Side-chain changes in a minibinder against methylated-DNA-[protein]-cysteine S-methyltransferase

A lone histidine, set in a loop among arginines, marks the site addressed here on the DNA repair protein methylated-DNA-[protein]-cysteine S-methyltransferase. All structures and binding outcomes below are computed by a model, and none is measured.

Target sequence: MHKALFLLRKIPKGKVTTYGELARVTKSSPRAIGQVMRRNQHPELYPCYKCVSASGRIHGYDGCLKGGKVDKKISLLKKDGIEIRNKRVDLSKYLHKFE

Starting minibinder, 85 residues: MREADRLLERLLRYVDEEDERRILREARRRAREGEVTEEAVDAVEDLYELYHESPGEPAEVIEAFARAVRELRRLRRAFERRARQ

Backbone model:
Amino acid sequence: MHKALFLLRKIPKGKVTTYGELARVTKSSPRAIGQVMRRNQHPELYPCYKCVSASGRIHGYDGCLKGGKVDKKISLLKKDGIEIRNKRVDLSKYLHKFE
Amino acid sequence: MREADRLLERLLRYVDEEDERRILREARRRAREGEVTEEAVDAVEDLYELYHESPGEPAEVIEAFARAVRELRRLRRAFERRARQ
């Protein structure tokens, strides 16, 4: 299991992180983190919906599910109290940086 | 169409991850069929952002991704216009 998935559990409710921030902390790349998120077989345990791009854009196909996943991620983020506009999260408000 | 197909073929020569290749192949198929959806464009743009944000990826690959996204957006608009008729 990749360490990035474990770090998702440490993100406080109402916050997100980025592929780049996870890449920094795990000494990996945003491309590799993207692969880890797409291969996440337990998104209910490892909340990959909390991971967005450096521009705050919400990617689809994270986790094990296909099709319609942007809408599912938006729904989960809104349930956490995160405001979303045009499929983007305002990282100045919601970004969680790891130590 | 020819430009999008050429760019996606070029990307498929560099990309080795199977789930990324599936995204590129689906976009290529839709471009050939003239049925480029917003979802297809978004999937390729997702990959573009990850490659662009990753150090060490060849500039040539990043440029091909950027151009492919632009071409796919053009084809999507054409598809939407035809669908309204």

The binder's third helix lies along the target loop bearing Arg57 and His59, while its second helix and nearby loops face the target helix bearing Arg31, Gln35, Arg38 and Arg39. Every mutation is in the binder, and each variant is made from and compared with the running best, initially the starting design.

Glu49Ser, in the third helix, gives a far poorer predicted binder. The glutamate hydrogen-bonds to target Ser53, Ser55 and His59 and forms a salt bridge with target Arg57, whereas serine only grazes Ser53 and His59. Binder Asp42 and Ala43 also lose contacts. Serine is probably too short to span this polar cluster, and it has no charge to offer the arginine.

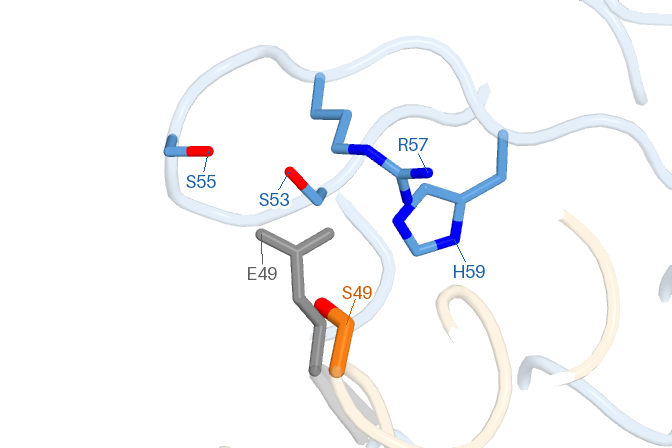
Glu49Ser beside target Ser53, Ser55, Arg57 and His59, with the old side chain in gray, the new one in orange and target residues in blue. Only one of the repeated predictions is pictured each time, with dashes for its possible hydrogen bonds; some don't hold up in repeat predictions, and the text doesn't count them.

With Glu17Asp, in the loop before the second helix, predicted affinity increases, and this variant becomes the running best. Both acids rest against target Gln35 and pair with target Arg39, so the shorter one suffices. Elsewhere, binder Tyr51 loses its hydrogen bond to target Arg31. These contacts do not explain the gain.

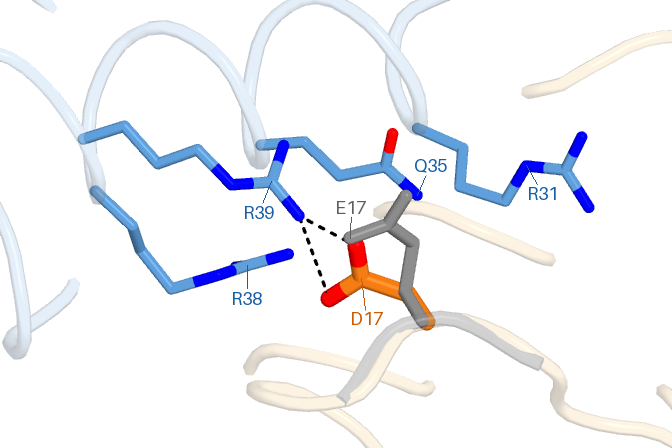
Glu17Asp with target Arg31, Gln35, Arg38 and Arg39.

Ser54Tyr is predicted to bind far worse. The serine, just past the third helix, hydrogen-bonds to the backbone of target Arg31, and the variant cannot be placed reliably on the target. A spot so close to the target's main chain may have no room for an aromatic ring.

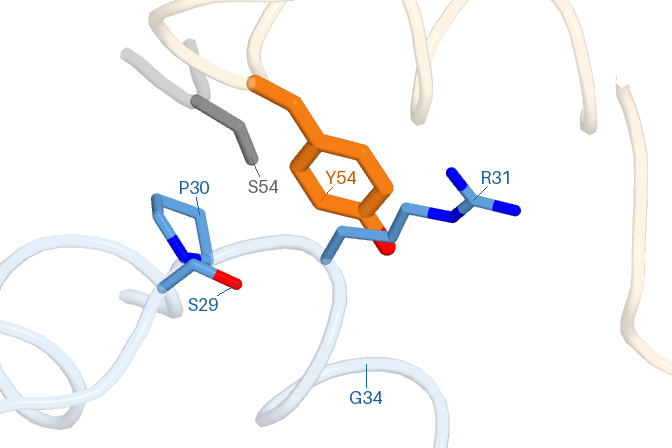
Ser54Tyr near target Ser29, Pro30, Arg31 and Gly34.

Leu47Phe, in the third helix, leaves predicted affinity about the same. Leucine scarcely reaches target Arg38, while phenylalanine packs against it, and binder Glu20 now does so too. The added contact brings no evident benefit, and leucine stays.

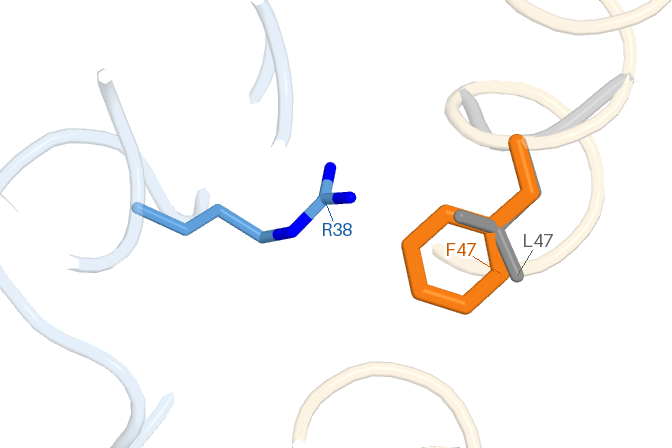
Leu47Phe next to target Arg38.

Tyr51Phe is superior by the score and is carried forward. Both rings lie against target Arg31 from the third helix, and the tyrosine hydroxyl already lacks its hydrogen bond there in the running best. Once it is removed, binder Asp16 and Glu20 gain salt bridges to Arg31, and Glu20 also packs against it. The plain ring may leave the arginine more accessible to these acids.

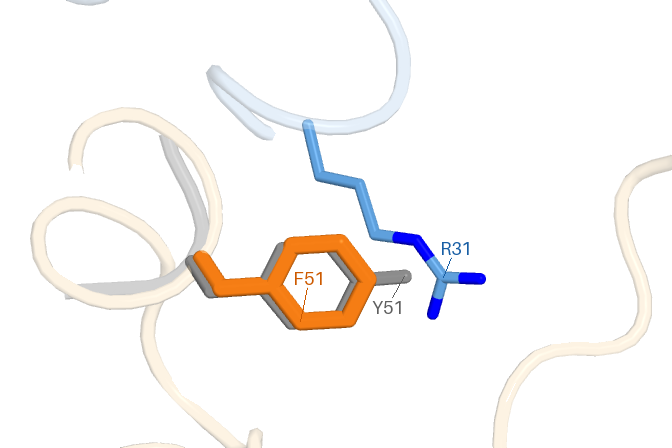
Tyr51Phe against target Arg31.

Predicted affinity decreases with Glu20Asp, in the second helix. Glutamate bridges target Arg31 and Arg38, and both packs against and hydrogen-bonds to target Gln35. Aspartate keeps only the Gln35 hydrogen bond and the Arg38 salt bridge, and binder Asp16 also parts from Arg31. Serving both arginines apparently takes the extra methylene.

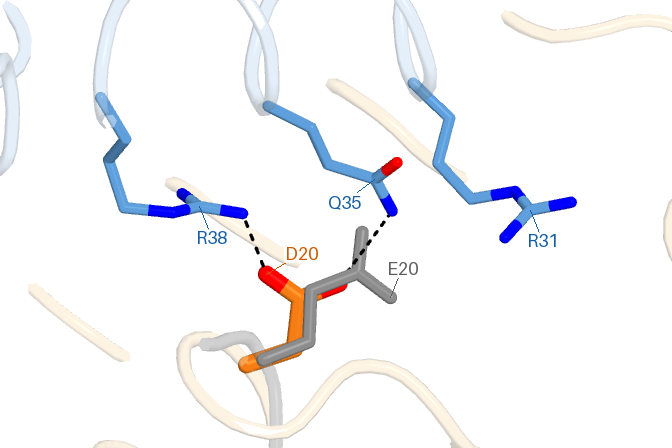
Glu20Asp among target Arg31, Gln35 and Arg38.

Glu49Pro/Leu50Val is far inferior by the score and yields no dependable model of the complex. It removes the polar network of binder Glu49 along with the leucine that packs against target Tyr19, Pro30 and His59. Proline tends to disrupt a helix and valine has less reach than leucine, but their effects cannot be separated here.

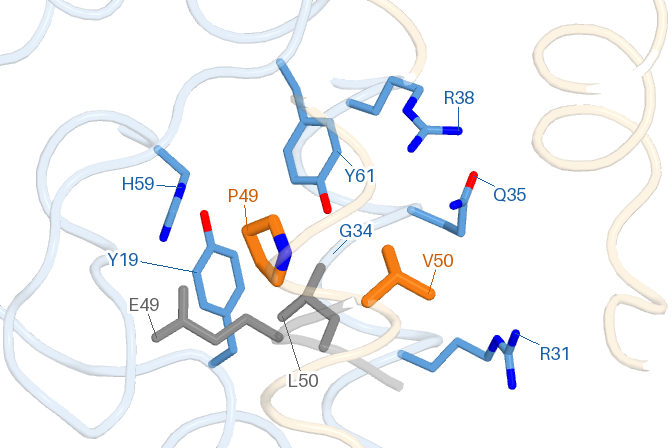
Glu49Pro/Leu50Val with target residues including Tyr19, Arg31, His59 and Tyr61.

Glu33Ala is predicted to bind about as well as the running best and is not retained. Neither side chain at this second-helix position makes lasting contact with the target. Binder Asp42 gains a salt bridge and a backbone hydrogen bond with target Arg57, to no apparent advantage.

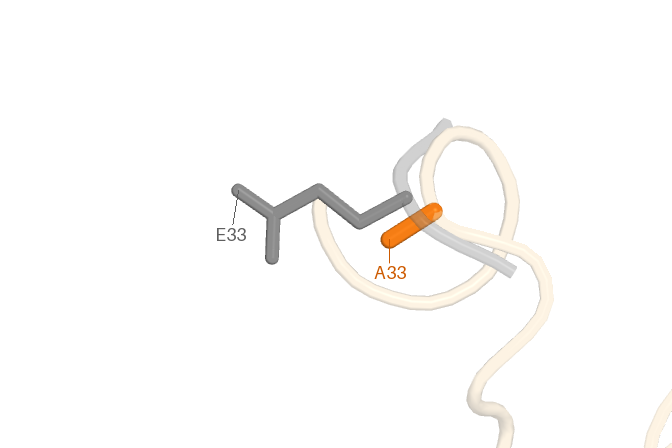
Glu33Ala, with no target residue near enough to be drawn.

Glu45Asp/Leu50Ala is a much poorer predicted binder, and its placement on the target is uncertain. It shortens both the acid that pairs with target Arg57 and the leucine that meets target Tyr19, Pro30 and His59. Lost nonpolar packing is a plausible cause, although neither mutation is tested alone.

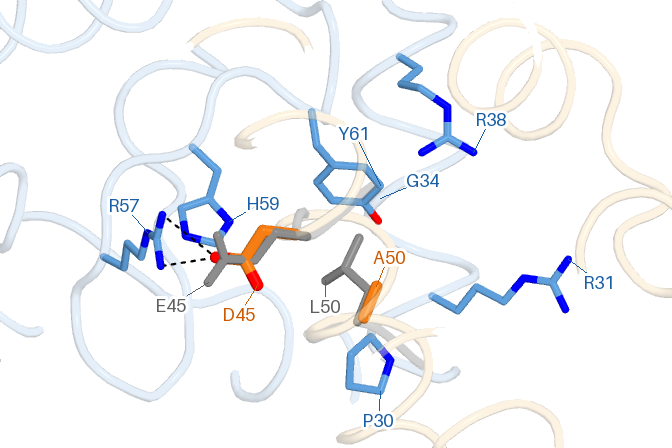
Glu45Asp/Leu50Ala with target residues including Pro30, Arg57, His59 and Tyr61.

Glu45Phe/Ile62Val is predicted to bind better, and both mutations enter the running best. Phenylalanine gives up the glutamate's salt bridge to target Arg57 but still packs against that residue, which binder Asp46 and Glu49 continue to pair with. An aromatic face can suit an arginine's flat guanidinium group. Position 62, in the fourth helix, has no sustained target contact before or after, yet the gain can be assigned only to the pair.

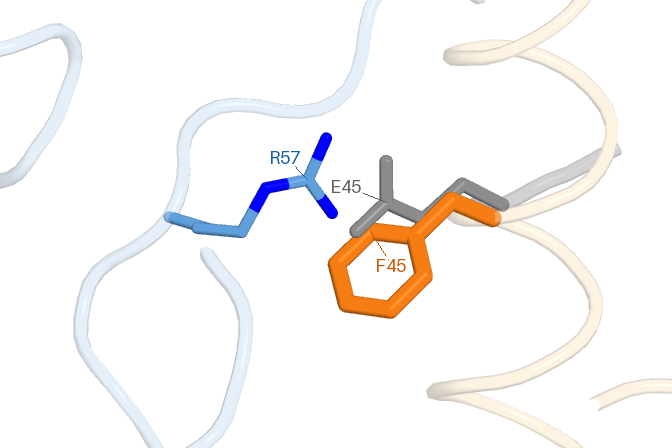
Glu45Phe beside target Arg57.

Glu53Arg, at the end of the third helix, is inferior by the score. Arginine still packs against target Pro30 and Ala54 but loses the glutamate's hydrogen bond to the Ala54 backbone. Binder Glu20 and Glu49 also lose packing, against target Gln35 and Arg57 respectively. The missing bond and a positive charge facing a basic site may both contribute.

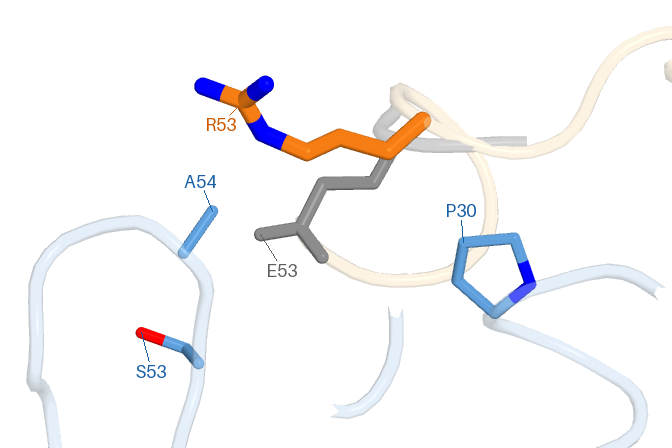
Glu53Arg with target Pro30, Ser53 and Ala54.

Phe45Tyr makes no appreciable difference to predicted affinity. Either ring packs against target Arg57, and the hydroxyl adds no new contact, so phenylalanine remains.

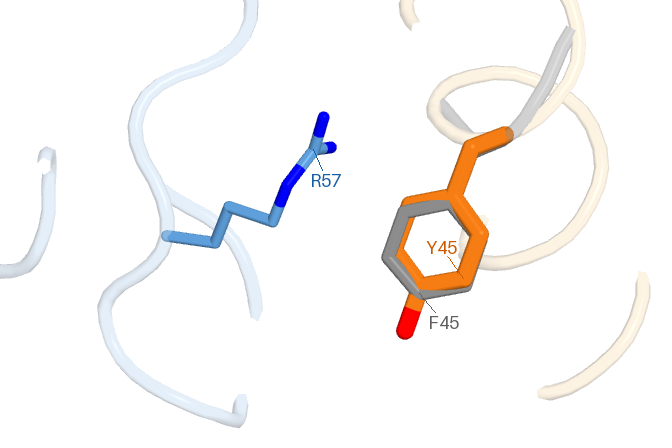
Phe45Tyr beside target Arg57.

With Asp46Asn/Glu57Arg, predicted affinity decreases sharply, and no reliable binding geometry emerges. In the running best, binder Asp46 pairs with target Arg57, packs against His59 and hydrogen-bonds to the Gly60 backbone. Binder Glu57, in the loop after the third helix, pairs with target Arg31. Neutralizing one acid and reversing the other probably undermines the charge match, though each mutation's share is unknown.

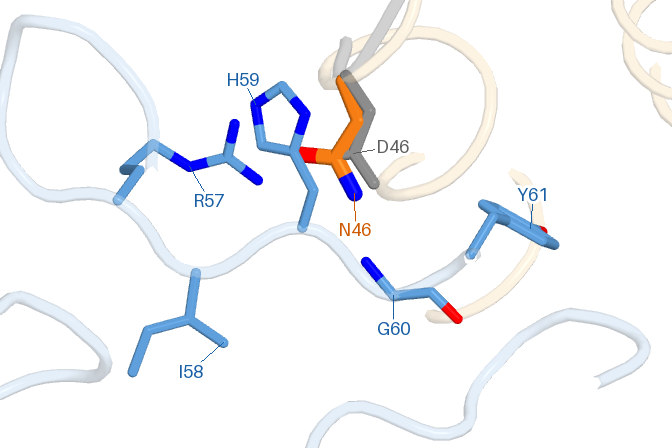
Asp46Asn, with the variant laid onto the earlier design's pose, near target Arg57, His59, Gly60 and Tyr61.

Leu47Tyr is predicted to bind worse. Unlike leucine, tyrosine both packs against and hydrogen-bonds to target Arg38, and binder Asp17 gains a salt bridge to that arginine. Binder Glu20, however, loses its packing against target Arg31 and Gln35. Since phenylalanine is tolerated here, the hydroxyl may be what unsettles the neighboring contacts.

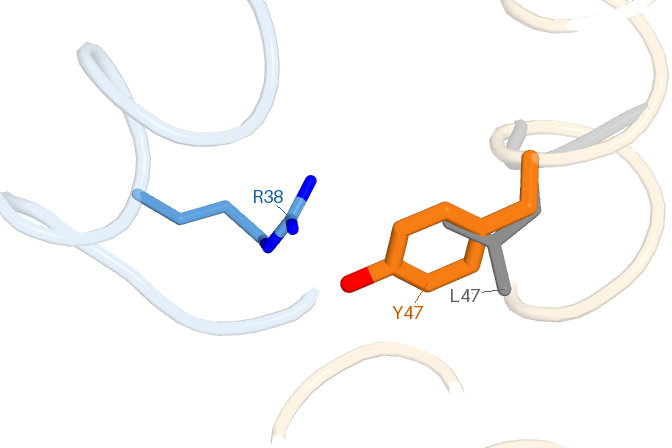
Leu47Tyr next to target Arg38.

Asp46Ala gives a far poorer predicted binder. Alanine still meets target His59 but loses the Arg57 salt bridge and the Gly60 backbone hydrogen bond. Nearby, binder Glu49 loses its hydrogen bond to target Ser55 and its packing against Arg57, while binder Leu50 comes away from His59. The carboxylate appears to hold this stretch of helix against the target loop.

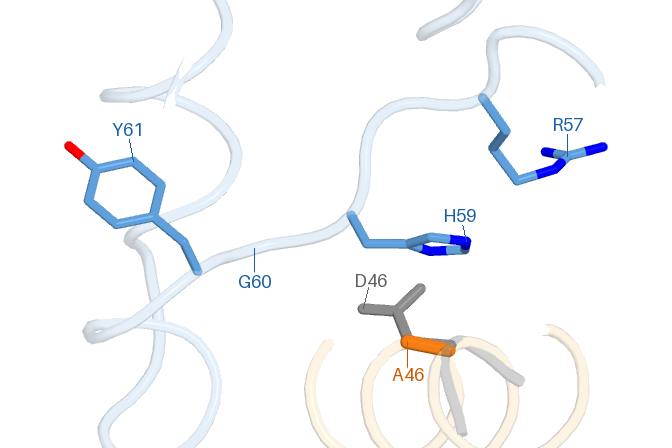
Asp46Ala with target Arg57, His59, Gly60 and Tyr61.

Glu53Gln is far inferior by the score, with no trustworthy structure for the complex. Glutamine is close in size to the glutamate that contacts target Pro30 and the Ala54 backbone, which suggests that the negative charge matters. The contacts do not explain why it fares worse than arginine.

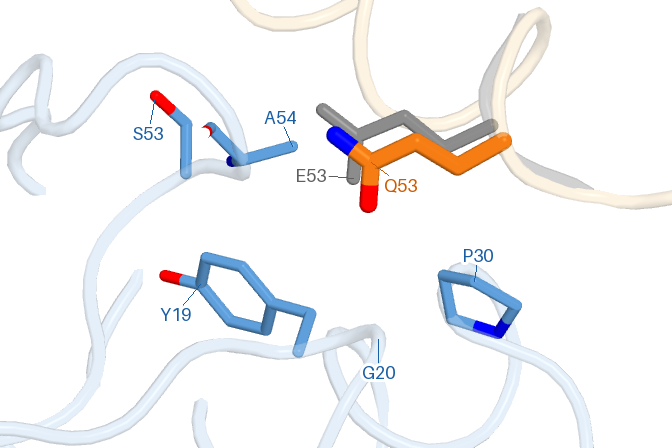
Glu53Gln near target Tyr19, Pro30, Ser53 and Ala54.

Predicted affinity decreases greatly with Leu50Gln, and the binder's position becomes uncertain. A polar amide replaces the hydrocarbon that packs against target Tyr19, Pro30 and His59. This patch seems to need a nonpolar side chain of leucine's size, consistent with the two double variants carrying valine or alanine here.

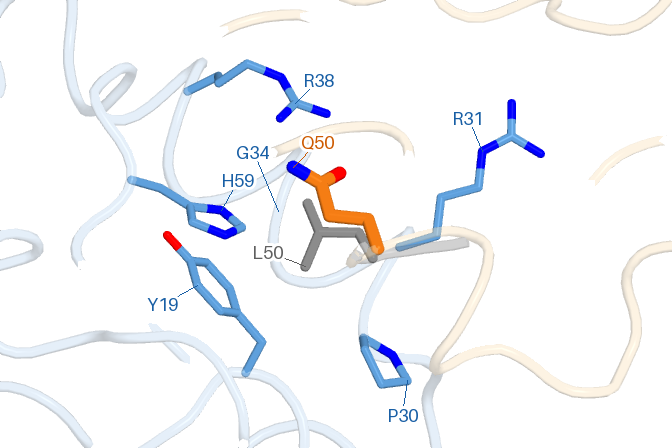
Leu50Gln, with the variant laid onto the earlier design's pose, near target residues including Tyr19, Pro30 and His59.

The best design overall is Glu17Asp/Glu45Phe/Tyr51Phe/Ile62Val. It is a far better predicted binder than the starting design, and its interface is modelled with confidence.

Final sequence: MREADRLLERLLRYVDDEDERRILREARRRAREGEVTEEAVDAVFDLYELFHESPGEPAEVVEAFARAVRELRRLRRAFERRARQ

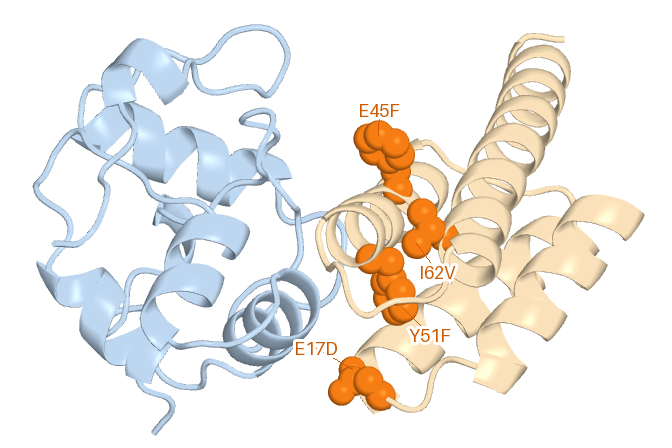
The final complex, with the target in pale blue, the binder in pale orange and side chains that differ from the start as orange spheres.

The predictions favor an acidic binding face around a nonpolar anchor. On the binder's third helix, Asp46 and Glu49 engage the target loop around Arg57 and His59, Glu53 reaches the target's Ala54 backbone, and Leu50 fits against target Tyr19, Pro30 and His59. Binder position 20 prefers glutamate, long enough to reach both Arg31 and Arg38 of the target, whereas position 17 prefers aspartate, beside target Arg39. Phenylalanine suits binder position 51, against target Arg31, and either phenylalanine or tyrosine serves at 45, against target Arg57. The predictions disfavor removing the charge at binder positions 46, 49 or 53, a polar residue at 50, and tyrosine at 47 or in place of the small Ser54.